# Nanobody recognition of a tail tube GTA-gp10-like protein

The target is a tail tube GTA-gp10-like protein from Alphaproteobacteria. Its site is mostly helical, with adjoining loops, and mixes nonpolar side chains with charged and polar ones.

Target sequence: MTGFKLDERIRLPVELALTATSNDPLLLRKQEESARAIGMTGAEIDVARRGFSFDVKTSMAIALALAVCEENRQRALRTGLCARSCAEIEKMAAAFRQSGSRPTAGFT

Starting binder, a 124-residue nanobody: QVQLQESGGGLVQPGGSLRLSCAASGFDVELFNMSWVRQAPGEGREWVSGIDGYDGSTDYADSVKGRFTIARDNVKNTLYLLMDSLKSDDTAVYYCAKHPVFIYTFSLEYFDSWGQGTQVTVSS

Backbone model:
Amino acid sequence: MTGFKLDERIRLPVELALTATSNDPLLLRKQEESARAIGMTGAEIDVARRGFSFDVKTSMAIALALAVCEENRQRALRTGLCARSCAEIEKMAAAFRQSGSRPTAGFT
Amino acid sequence: QVQLQESGGGLVQPGGSLRLSCAASGFDVELFNMSWVRQAPGEGREWVSGIDGYDGSTDYADSVKGRFTIARDNVKNTLYLLMDSLKSDDTAVYYCAKHPVFIYTFSLEYFDSWGQGTQVTVSS
Repeated sequence: MTGFKLDERIRLPVELALTATSNDPLLLRKQEESARAIGMTGAEIDVARRGFSFDVKTSMAIALALAVCEENRQRALRTGLCARSCAEIEKMAAAFRQSGSRPTAGFT
Repeated sequence: QVQLQESGGGLVQPGGSLRLSCAASGFDVELFNMSWVRQAPGEGREWVSGIDGYDGSTDYADSVKGRFTIARDNVKNTLYLLMDSLKSDDTAVYYCAKHPVFIYTFSLEYFDSWGQGTQVTVSS
């Protein structure tokens, strides 16, 4: 059994983007706690929920999660994300879609 | 449409073994944290074991470590609990439980679905 874990500085912004309109209070509280624990600023949280990051690698990770496709995977790889990281991001997107919630990062 | 159906329980003698199964539908077991939880007569629910959907790591309550093994089969979309060296204290209804998306702990408060349970009785 191989235990790969995505860097929290990538994983959490991706999660925030996927769950941007979630109303689940337990998830929201866990996300706030996690964001503070890794030192995310309020601005970083806000832009992640809007589907962006101030860091280009993180922005490409978010883009891949919000629209899983080969073009976005290649864009993410070009920022230095490894293939295992991209696979984990895609797994997060799949889990979110199976939870019955819609991906919502970005403006309506 | 998330459904969990436990099976494999029964009557067994002390020292015996059982394998519990939890057939899942409506979601892929490999994407979520999954747990076994048990409830003895007149008792509260007790977390038994969990498997992390993110990295596949497993964890166990101290009361079952070394005797129980959690496993999953992603092709059959099924969670298992292999129980060895059973004791009368293991008598309970065993439930398979699913965590919400992105919840990576095994706290009993964070389950969003569970099945009807399967009875395990260890006779003495």

All structures and effects on binding described here come from computational prediction, not laboratory measurement. Residues are numbered sequentially along each chain, without an antibody numbering scheme. Each mutant is made from and compared with the working design, the best up to that point.

## Phe32→Trp

Binder Phe32, in CDR1, rests against target Ala95 and Gln98. After Phe32→Trp, the predicted affinity is much lower. The mutant has no reliable placement on the target, perhaps because the larger indole is hard to accommodate against the helix.

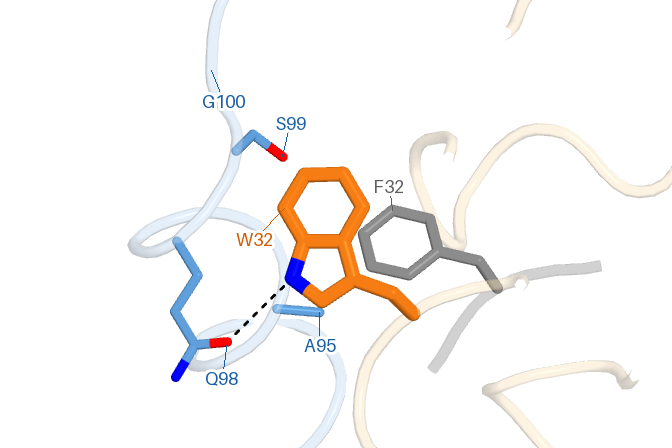
Phe32→Trp, with the old side chain gray, the new one orange, and target Ala95, Gln98, Ser99 and Gly100 blue. In every panel, a dashed line is a polar contact in that particular model; a bond that most other predictions lack is treated as absent in the text.

## Phe102→Asn

In CDR3, Phe102 lies among target Glu15, Leu18, Thr19, Met92 and Phe96. Prediction places Phe102→Asn far below the working design. No dependable complex emerges, and a small polar amide is probably a poor cover for this largely nonpolar patch.

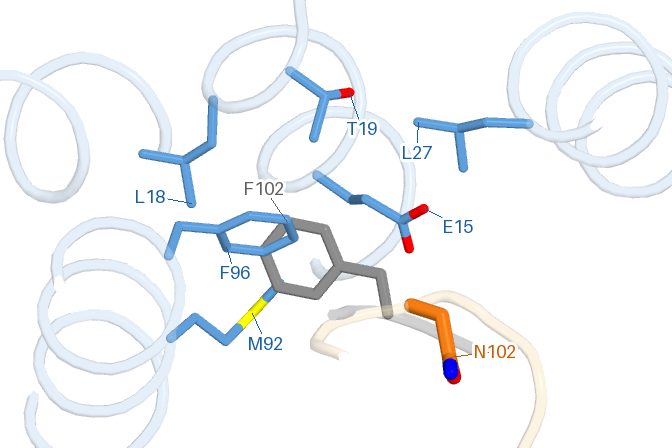
Phe102→Asn among target Glu15, Leu18, Thr19, Met92 and Phe96.

## Asp28→Leu and Ile103→Trp

Asp28 in CDR1 hydrogen-bonds to target Gln98 through both backbone and side chain, while Ile103 in CDR3 touches target Leu27. For the mutant with Asp28→Leu and Ile103→Trp, computed affinity declines sharply. Its bound orientation is uncertain. Leucine cannot make the side-chain hydrogen bond and tryptophan adds bulk, so either could be responsible.

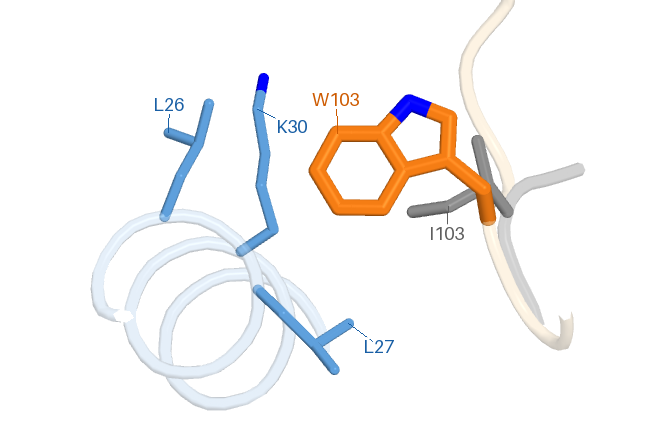
Ile103→Trp beside target Leu26, Leu27 and Lys30.

## Asp52→Thr and Gly53→Asp

In CDR2, Asp52 has no persistent partner on the target, and the Gly53 backbone hydrogen-bonds to target Lys91. Applied together, Asp52→Thr and Gly53→Asp are predicted to be detrimental to binding. Thr52 stays unengaged, and Asp53 only grazes the lysine despite their opposite charges. The lost backbone bond may contribute.

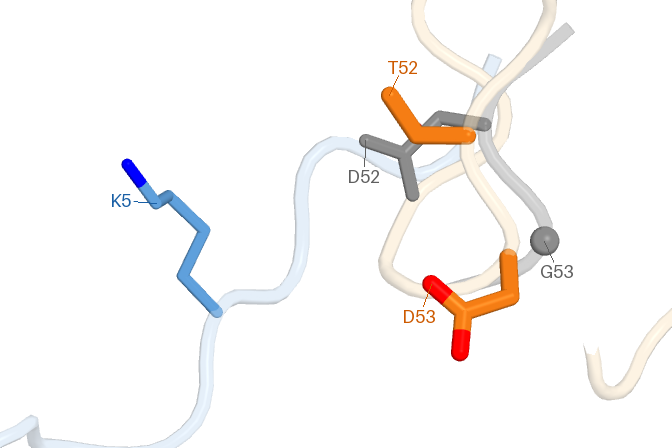
Gly53→Asp and Asp52→Thr, with target Lys5.

## Leu31→Gln and Tyr104→Arg

Leu31 in CDR1 sits against target Lys91, Ala94 and Ala95, while Tyr104 in CDR3 brushes target Arg11 and Glu15. Combining Leu31→Gln with Tyr104→Arg greatly decreases the expected affinity. No clear binding mode remains. Glutamine may suit the alanine surface poorly, and arginine could be repelled by Arg11.

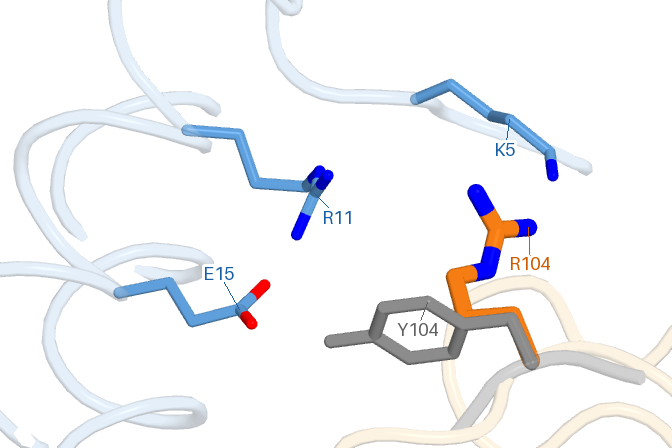
Tyr104→Arg laid onto the earlier design's pose, with target Lys5, Arg11 and Glu15.

## Phe32→Ile and Asp52→Trp

Binder Phe32 covers target Ala95 and Gln98, whereas binder Asp52 makes no regular contact. After Phe32→Ile and Asp52→Trp, modelled affinity is far lower. The complex is poorly defined. Branched isoleucine may fail to replace a flat ring, although the tryptophan could also disturb CDR2.

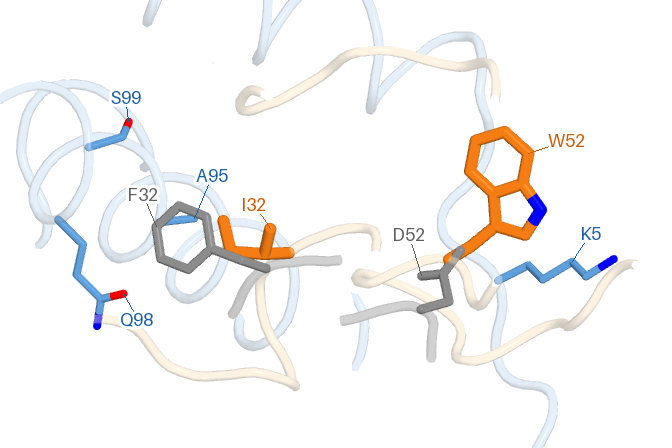
Phe32→Ile and Asp52→Trp, with target Lys5, Ala95, Gln98 and Ser99.

## Gly53→Tyr and Val101→Asn

Binder Gly53 has its backbone bond to target Lys91, and Val101 in CDR3 meets target Ala95 and Ser99. The calculation puts Gly53→Tyr with Val101→Asn far below the working design. It yields no trustworthy arrangement. Making the valine contact polar is a plausible cost, but the tyrosine's share is unknown.

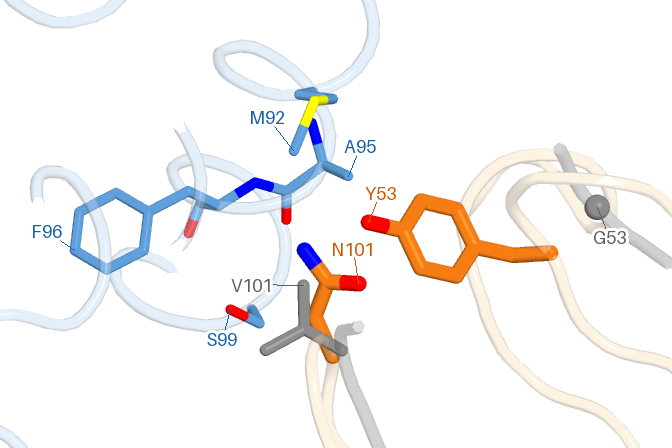
Val101→Asn and Gly53→Tyr, with target Met92, Ala95, Phe96 and Ser99.

## Phe102→Ile

The ring of binder Phe102 spans the patch from target Leu18 to Met92 and Phe96. For the Phe102→Ile mutant, predicted affinity declines steeply. As with asparagine, the binder finds no convincing position. Hydrophobicity alone seems insufficient, and the ring's reach and flat shape probably matter.

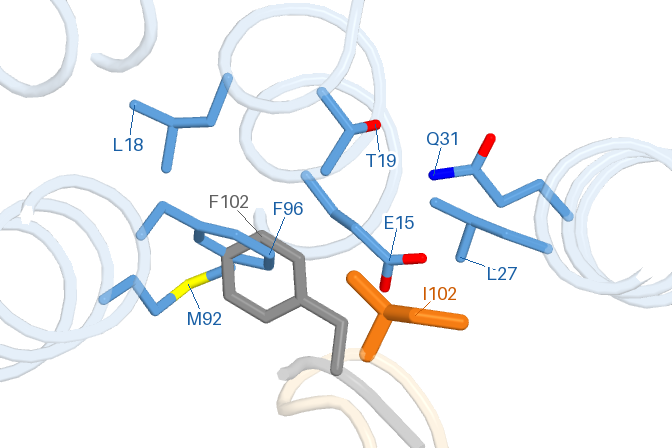
Phe102→Ile among target Glu15, Leu18, Thr19, Met92 and Phe96.

## Leu31→Val and Tyr104→Gln

Binder Leu31 contacts target Lys91, Ala94 and Ala95, and binder Tyr104 skims target Arg11 and Glu15. Leu31→Val with Tyr104→Gln is predicted to be highly detrimental. The interface is left unresolved. Valine may be too short to reach the helix, but both leucine replacements come with a substitution at 104, so the cause is ambiguous.

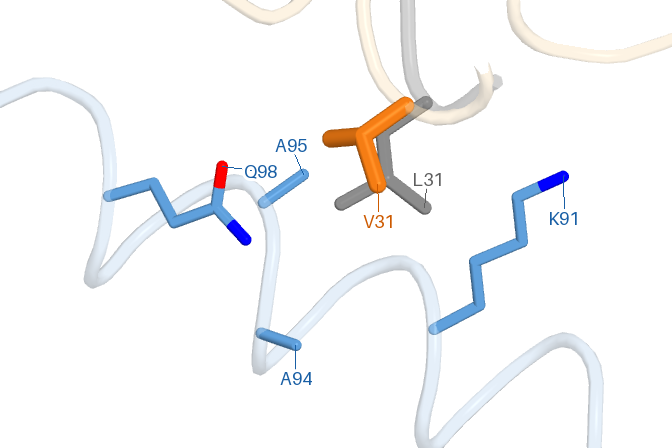
Leu31→Val beside target Lys91, Ala94, Ala95 and Gln98.

## Gly53→Trp and Tyr54→Asp

In CDR2, Gly53 bonds to target Lys91 and Tyr54 leans on target Lys5 and Arg11. Gly53→Trp with Tyr54→Asp leaves computed affinity about the same, so the starting sequence remains the working design.

Trp53 keeps the backbone bond and lies against target Lys91 and Met92, showing that a large residue can fit here. Binder Tyr104 also gains a hydrogen bond to target Glu15. Repulsion may offset these gains, since binder Asp54 approaches target Glu88 and binder Arg72 approaches target Lys91.

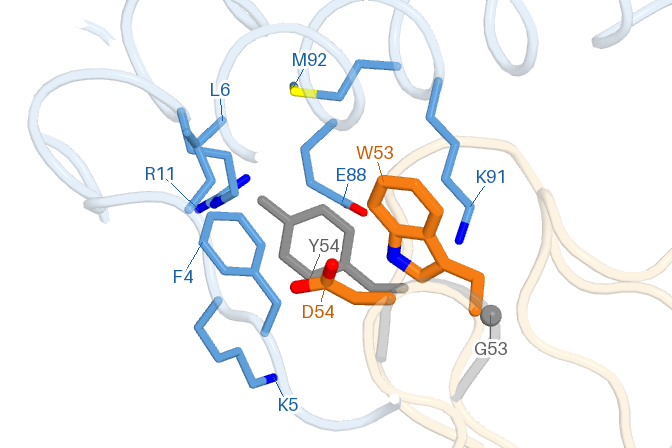
Tyr54→Asp and Gly53→Trp, with target Lys5, Arg11, Glu88, Lys91 and Met92.

## Gly53→Ser and Thr105→Asp

Binder Gly53 engages target Lys91 through its backbone, and Thr105 in CDR3 only just reaches target Lys30. After Gly53→Ser and Thr105→Asp, predicted affinity is higher, and both enter the working design. Ser53 preserves the backbone bond, while Asp105 forms a salt bridge with Lys30. That charge pair is a plausible source of the gain, though neither substitution is tested alone.

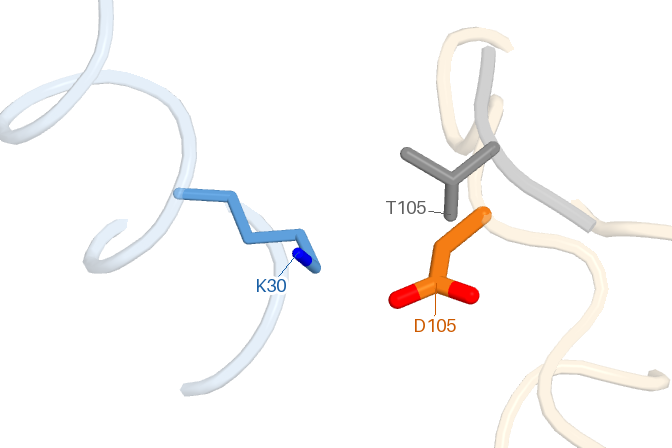
Thr105→Asp beside target Lys30.

## Asp28→Arg and Asp112→Glu

Binder Asp28 lies against target Gln98 and hydrogen-bonds to it, while Asp112 in CDR3 lightly touches target Pro103. Modelling places Asp28→Arg with Asp112→Glu below the working design. Arg28 retains only the backbone bond, and Glu112 grazes target Ser99. Losing the short carboxylate's hold on the glutamine amide may explain the decline.

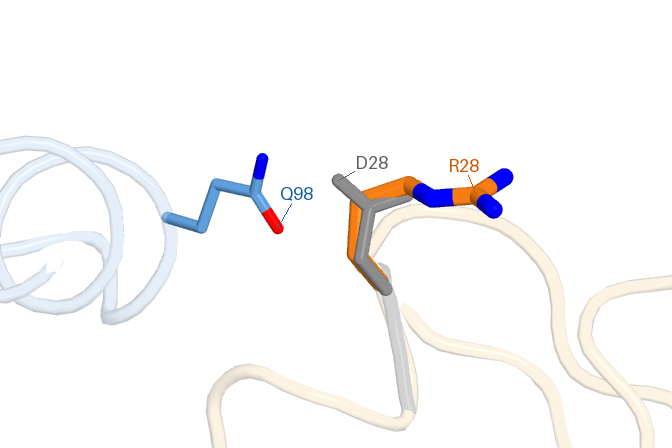
Asp28→Arg beside target Gln98.

## Phe32→Met and Tyr110→Phe

Binder Phe32 now contacts target Ala95, Gln98 and Ser99, and Tyr110 in CDR3 meets target Leu26 and Lys30. For the mutant with Phe32→Met and Tyr110→Phe, expected affinity falls greatly. Both new residues keep the same partners. Binder Val101 even gains contact with target Phe96, and binder Tyr104 bonds to target Glu15, so the contacts do not explain the loss.

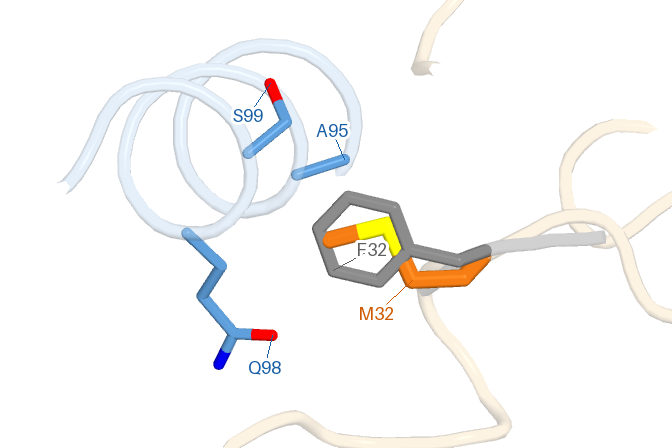
Phe32→Met beside target Ala95, Gln98 and Ser99.

## Asn33→Thr and Tyr54→Ser

Asn33 in CDR1 makes no lasting target contact. Binder Tyr54 now rests on target Lys5, Leu6 and Glu88 and hydrogen-bonds to the Leu6 backbone. Asn33→Thr with Tyr54→Ser is predicted to be beneficial, and both are carried forward.

Thr33 remains unengaged and Ser54 merely brushes target Phe4 and Arg11, but binder Glu30 gains a salt bridge with target Lys91. The loops may settle differently, in a way that more than repays the lost tyrosine contacts.

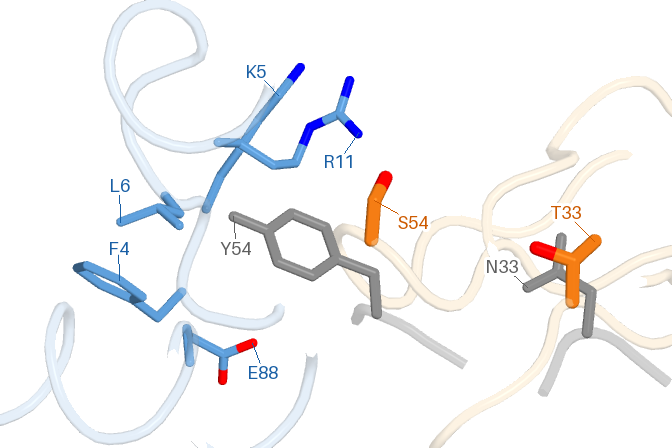
Tyr54→Ser and Asn33→Thr, with target Phe4, Lys5, Leu6, Arg11 and Glu88.

## Phe102→Asp

Binder Phe102 still sits among target Glu15, Leu18, Thr19, Met92 and Phe96. Phe102→Asp severely decreases the modelled affinity. No credible complex results. Burying a carboxylate among nonpolar groups and near Glu15 would be costly, in addition to the loss of the ring.

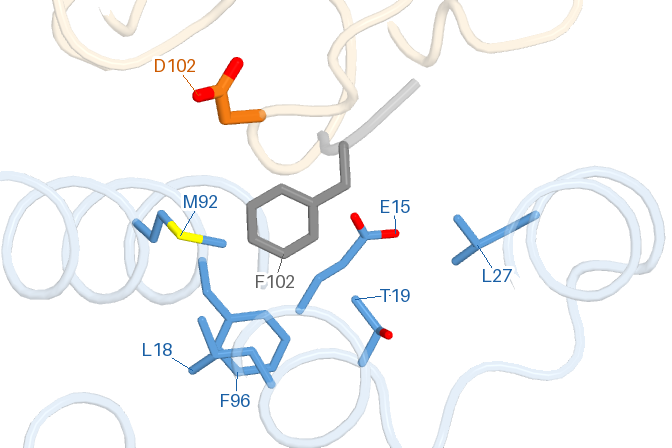
Phe102→Asp among target Glu15, Leu18, Thr19, Met92 and Phe96.

## Val101→Leu

Binder Val101 touches target Ala95 and Ser99. After Val101→Leu, computed affinity is higher, and the substitution joins the working design. Leucine keeps both partners and reaches target Phe96, which binder Phe102 gives up. The longer nonpolar side chain probably fills this part of the interface better.

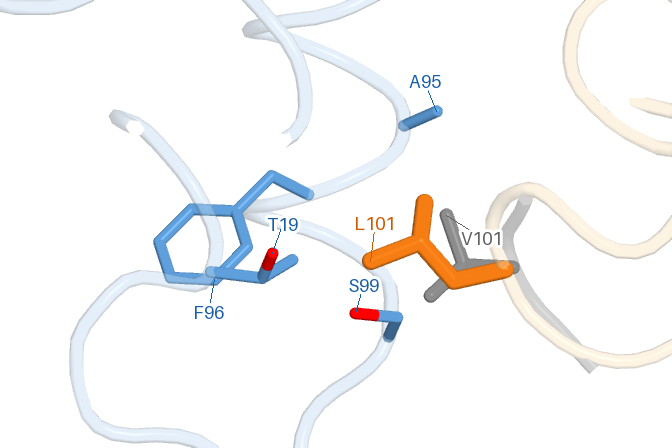
Val101→Leu with target Thr19, Ala95, Phe96 and Ser99.

## Tyr104→Asp

Binder Tyr104 makes only glancing contact with target Arg11 and Glu15. Prediction ranks Tyr104→Asp below the working design. The aspartate finds no steady partner, not even Arg11. The ring may help support CDR3, or a negative charge may be unfavorable near Glu15.

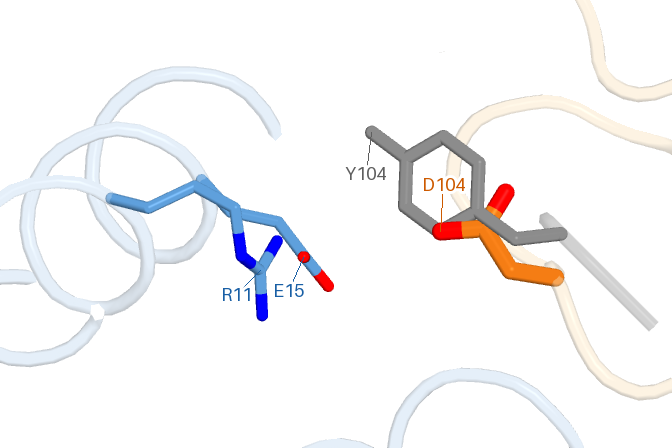
Tyr104→Asp with target Arg11 and Glu15.

## Glu30→Asp and Phe32→Trp

In CDR1, Glu30 lies against target Lys91 and forms a salt bridge with it, while Phe32 covers target Ala95, Gln98 and Ser99. For the mutant with Glu30→Asp and Phe32→Trp, predicted affinity declines. Asp30 scarcely reaches the lysine, probably because it is one methylene shorter. Trp32 keeps the ring's partners and adds a hydrogen bond to Gln98, yet it is unfavorable alone in the starting design, so both substitutions may contribute.

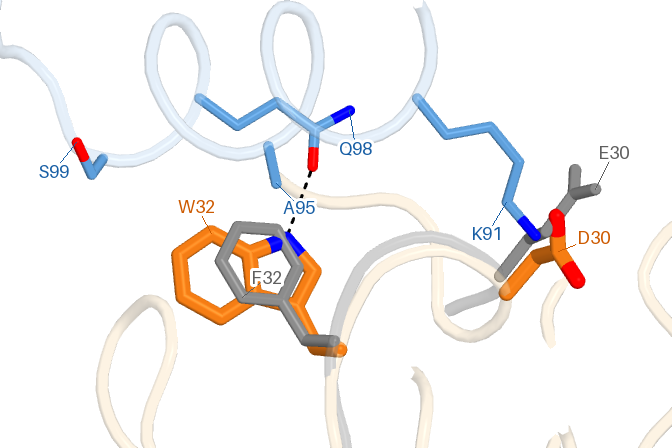
Phe32→Trp and Glu30→Asp, with target Lys91, Ala95, Gln98 and Ser99.

## Phe27→Tyr and Leu31→Thr

Also in CDR1, Phe27 grazes target Gln98, and Leu31 rests on target Lys91, Ala94 and Ala95. Phe27→Tyr with Leu31→Thr is predicted to be strongly detrimental. Tyr27 stays marginal, while Thr31 keeps only Ala95. Binder Glu30, Phe32 and Ile103 lose their packing against target Lys91, Ala95 and Leu26, respectively, although binder Asp105 gains packing against target Lys30. A shorter, more polar residue at 31 may loosen the wider interface.

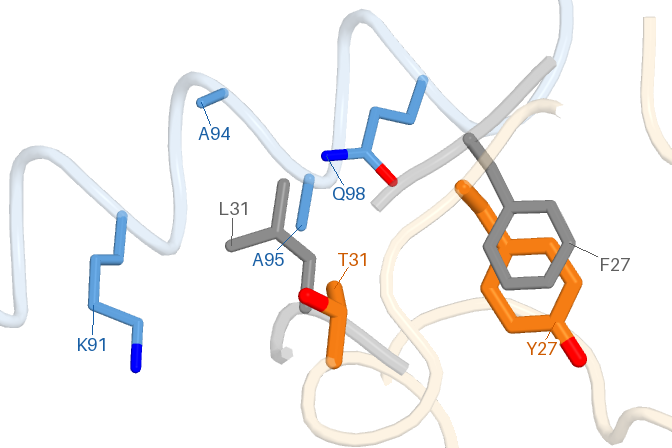
Leu31→Thr and Phe27→Tyr, with target Lys91, Ala94, Ala95 and Gln98.

## The resulting design and the target's preferences

The best design carries Asn33→Thr, Gly53→Ser, Tyr54→Ser, Val101→Leu and Thr105→Asp. It is predicted to bind far better than the start, with a confidently modelled interface.

Final sequence: QVQLQESGGGLVQPGGSLRLSCAASGFDVELFTMSWVRQAPGEGREWVSGIDSSDGSTDYADSVKGRFTIARDNVKNTLYLLMDSLKSDDTAVYYCAKHPLFIYDFSLEYFDSWGQGTQVTVSS

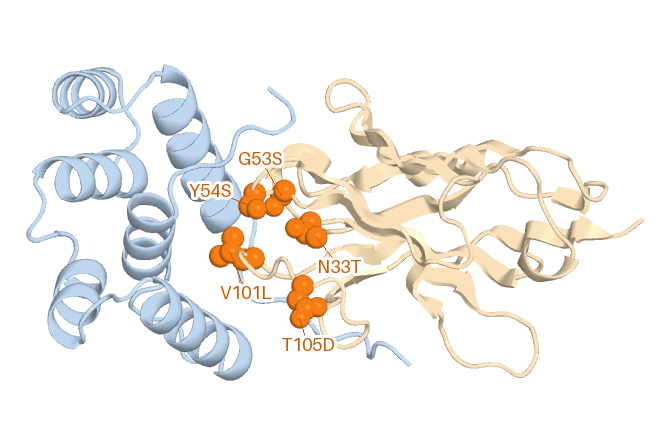
The whole final complex, with the target pale blue, the binder pale orange and side chains that differ from the start as orange spheres.

The predictions favor a nonpolar center in CDR3: phenylalanine at 102 against target Leu18 and Met92, leucine at 101 reaching target Phe96, and Ile103 and Tyr110 over target Leu26. In CDR1 they favor Leu31 and Phe32 on the helix around target Ala95, though the evidence for Leu31, Ile103 and Tyr110 comes from paired substitutions.

Around this center, the favored polar contacts join binder Asp28 to target Gln98, binder Glu30 to target Lys91, and binder Asp105 to target Lys30. In CDR2, Asp55 bonds backbone to backbone with target Gly3, and serines suffice at 53 and 54.

The predictions argue most clearly against replacing binder Phe102 or Phe32, or putting aspartate at 104. Paired substitutions also caution against shorter or polar residues at 31, a polar residue at 101, shortening Glu30, and removing the carboxylate at 28.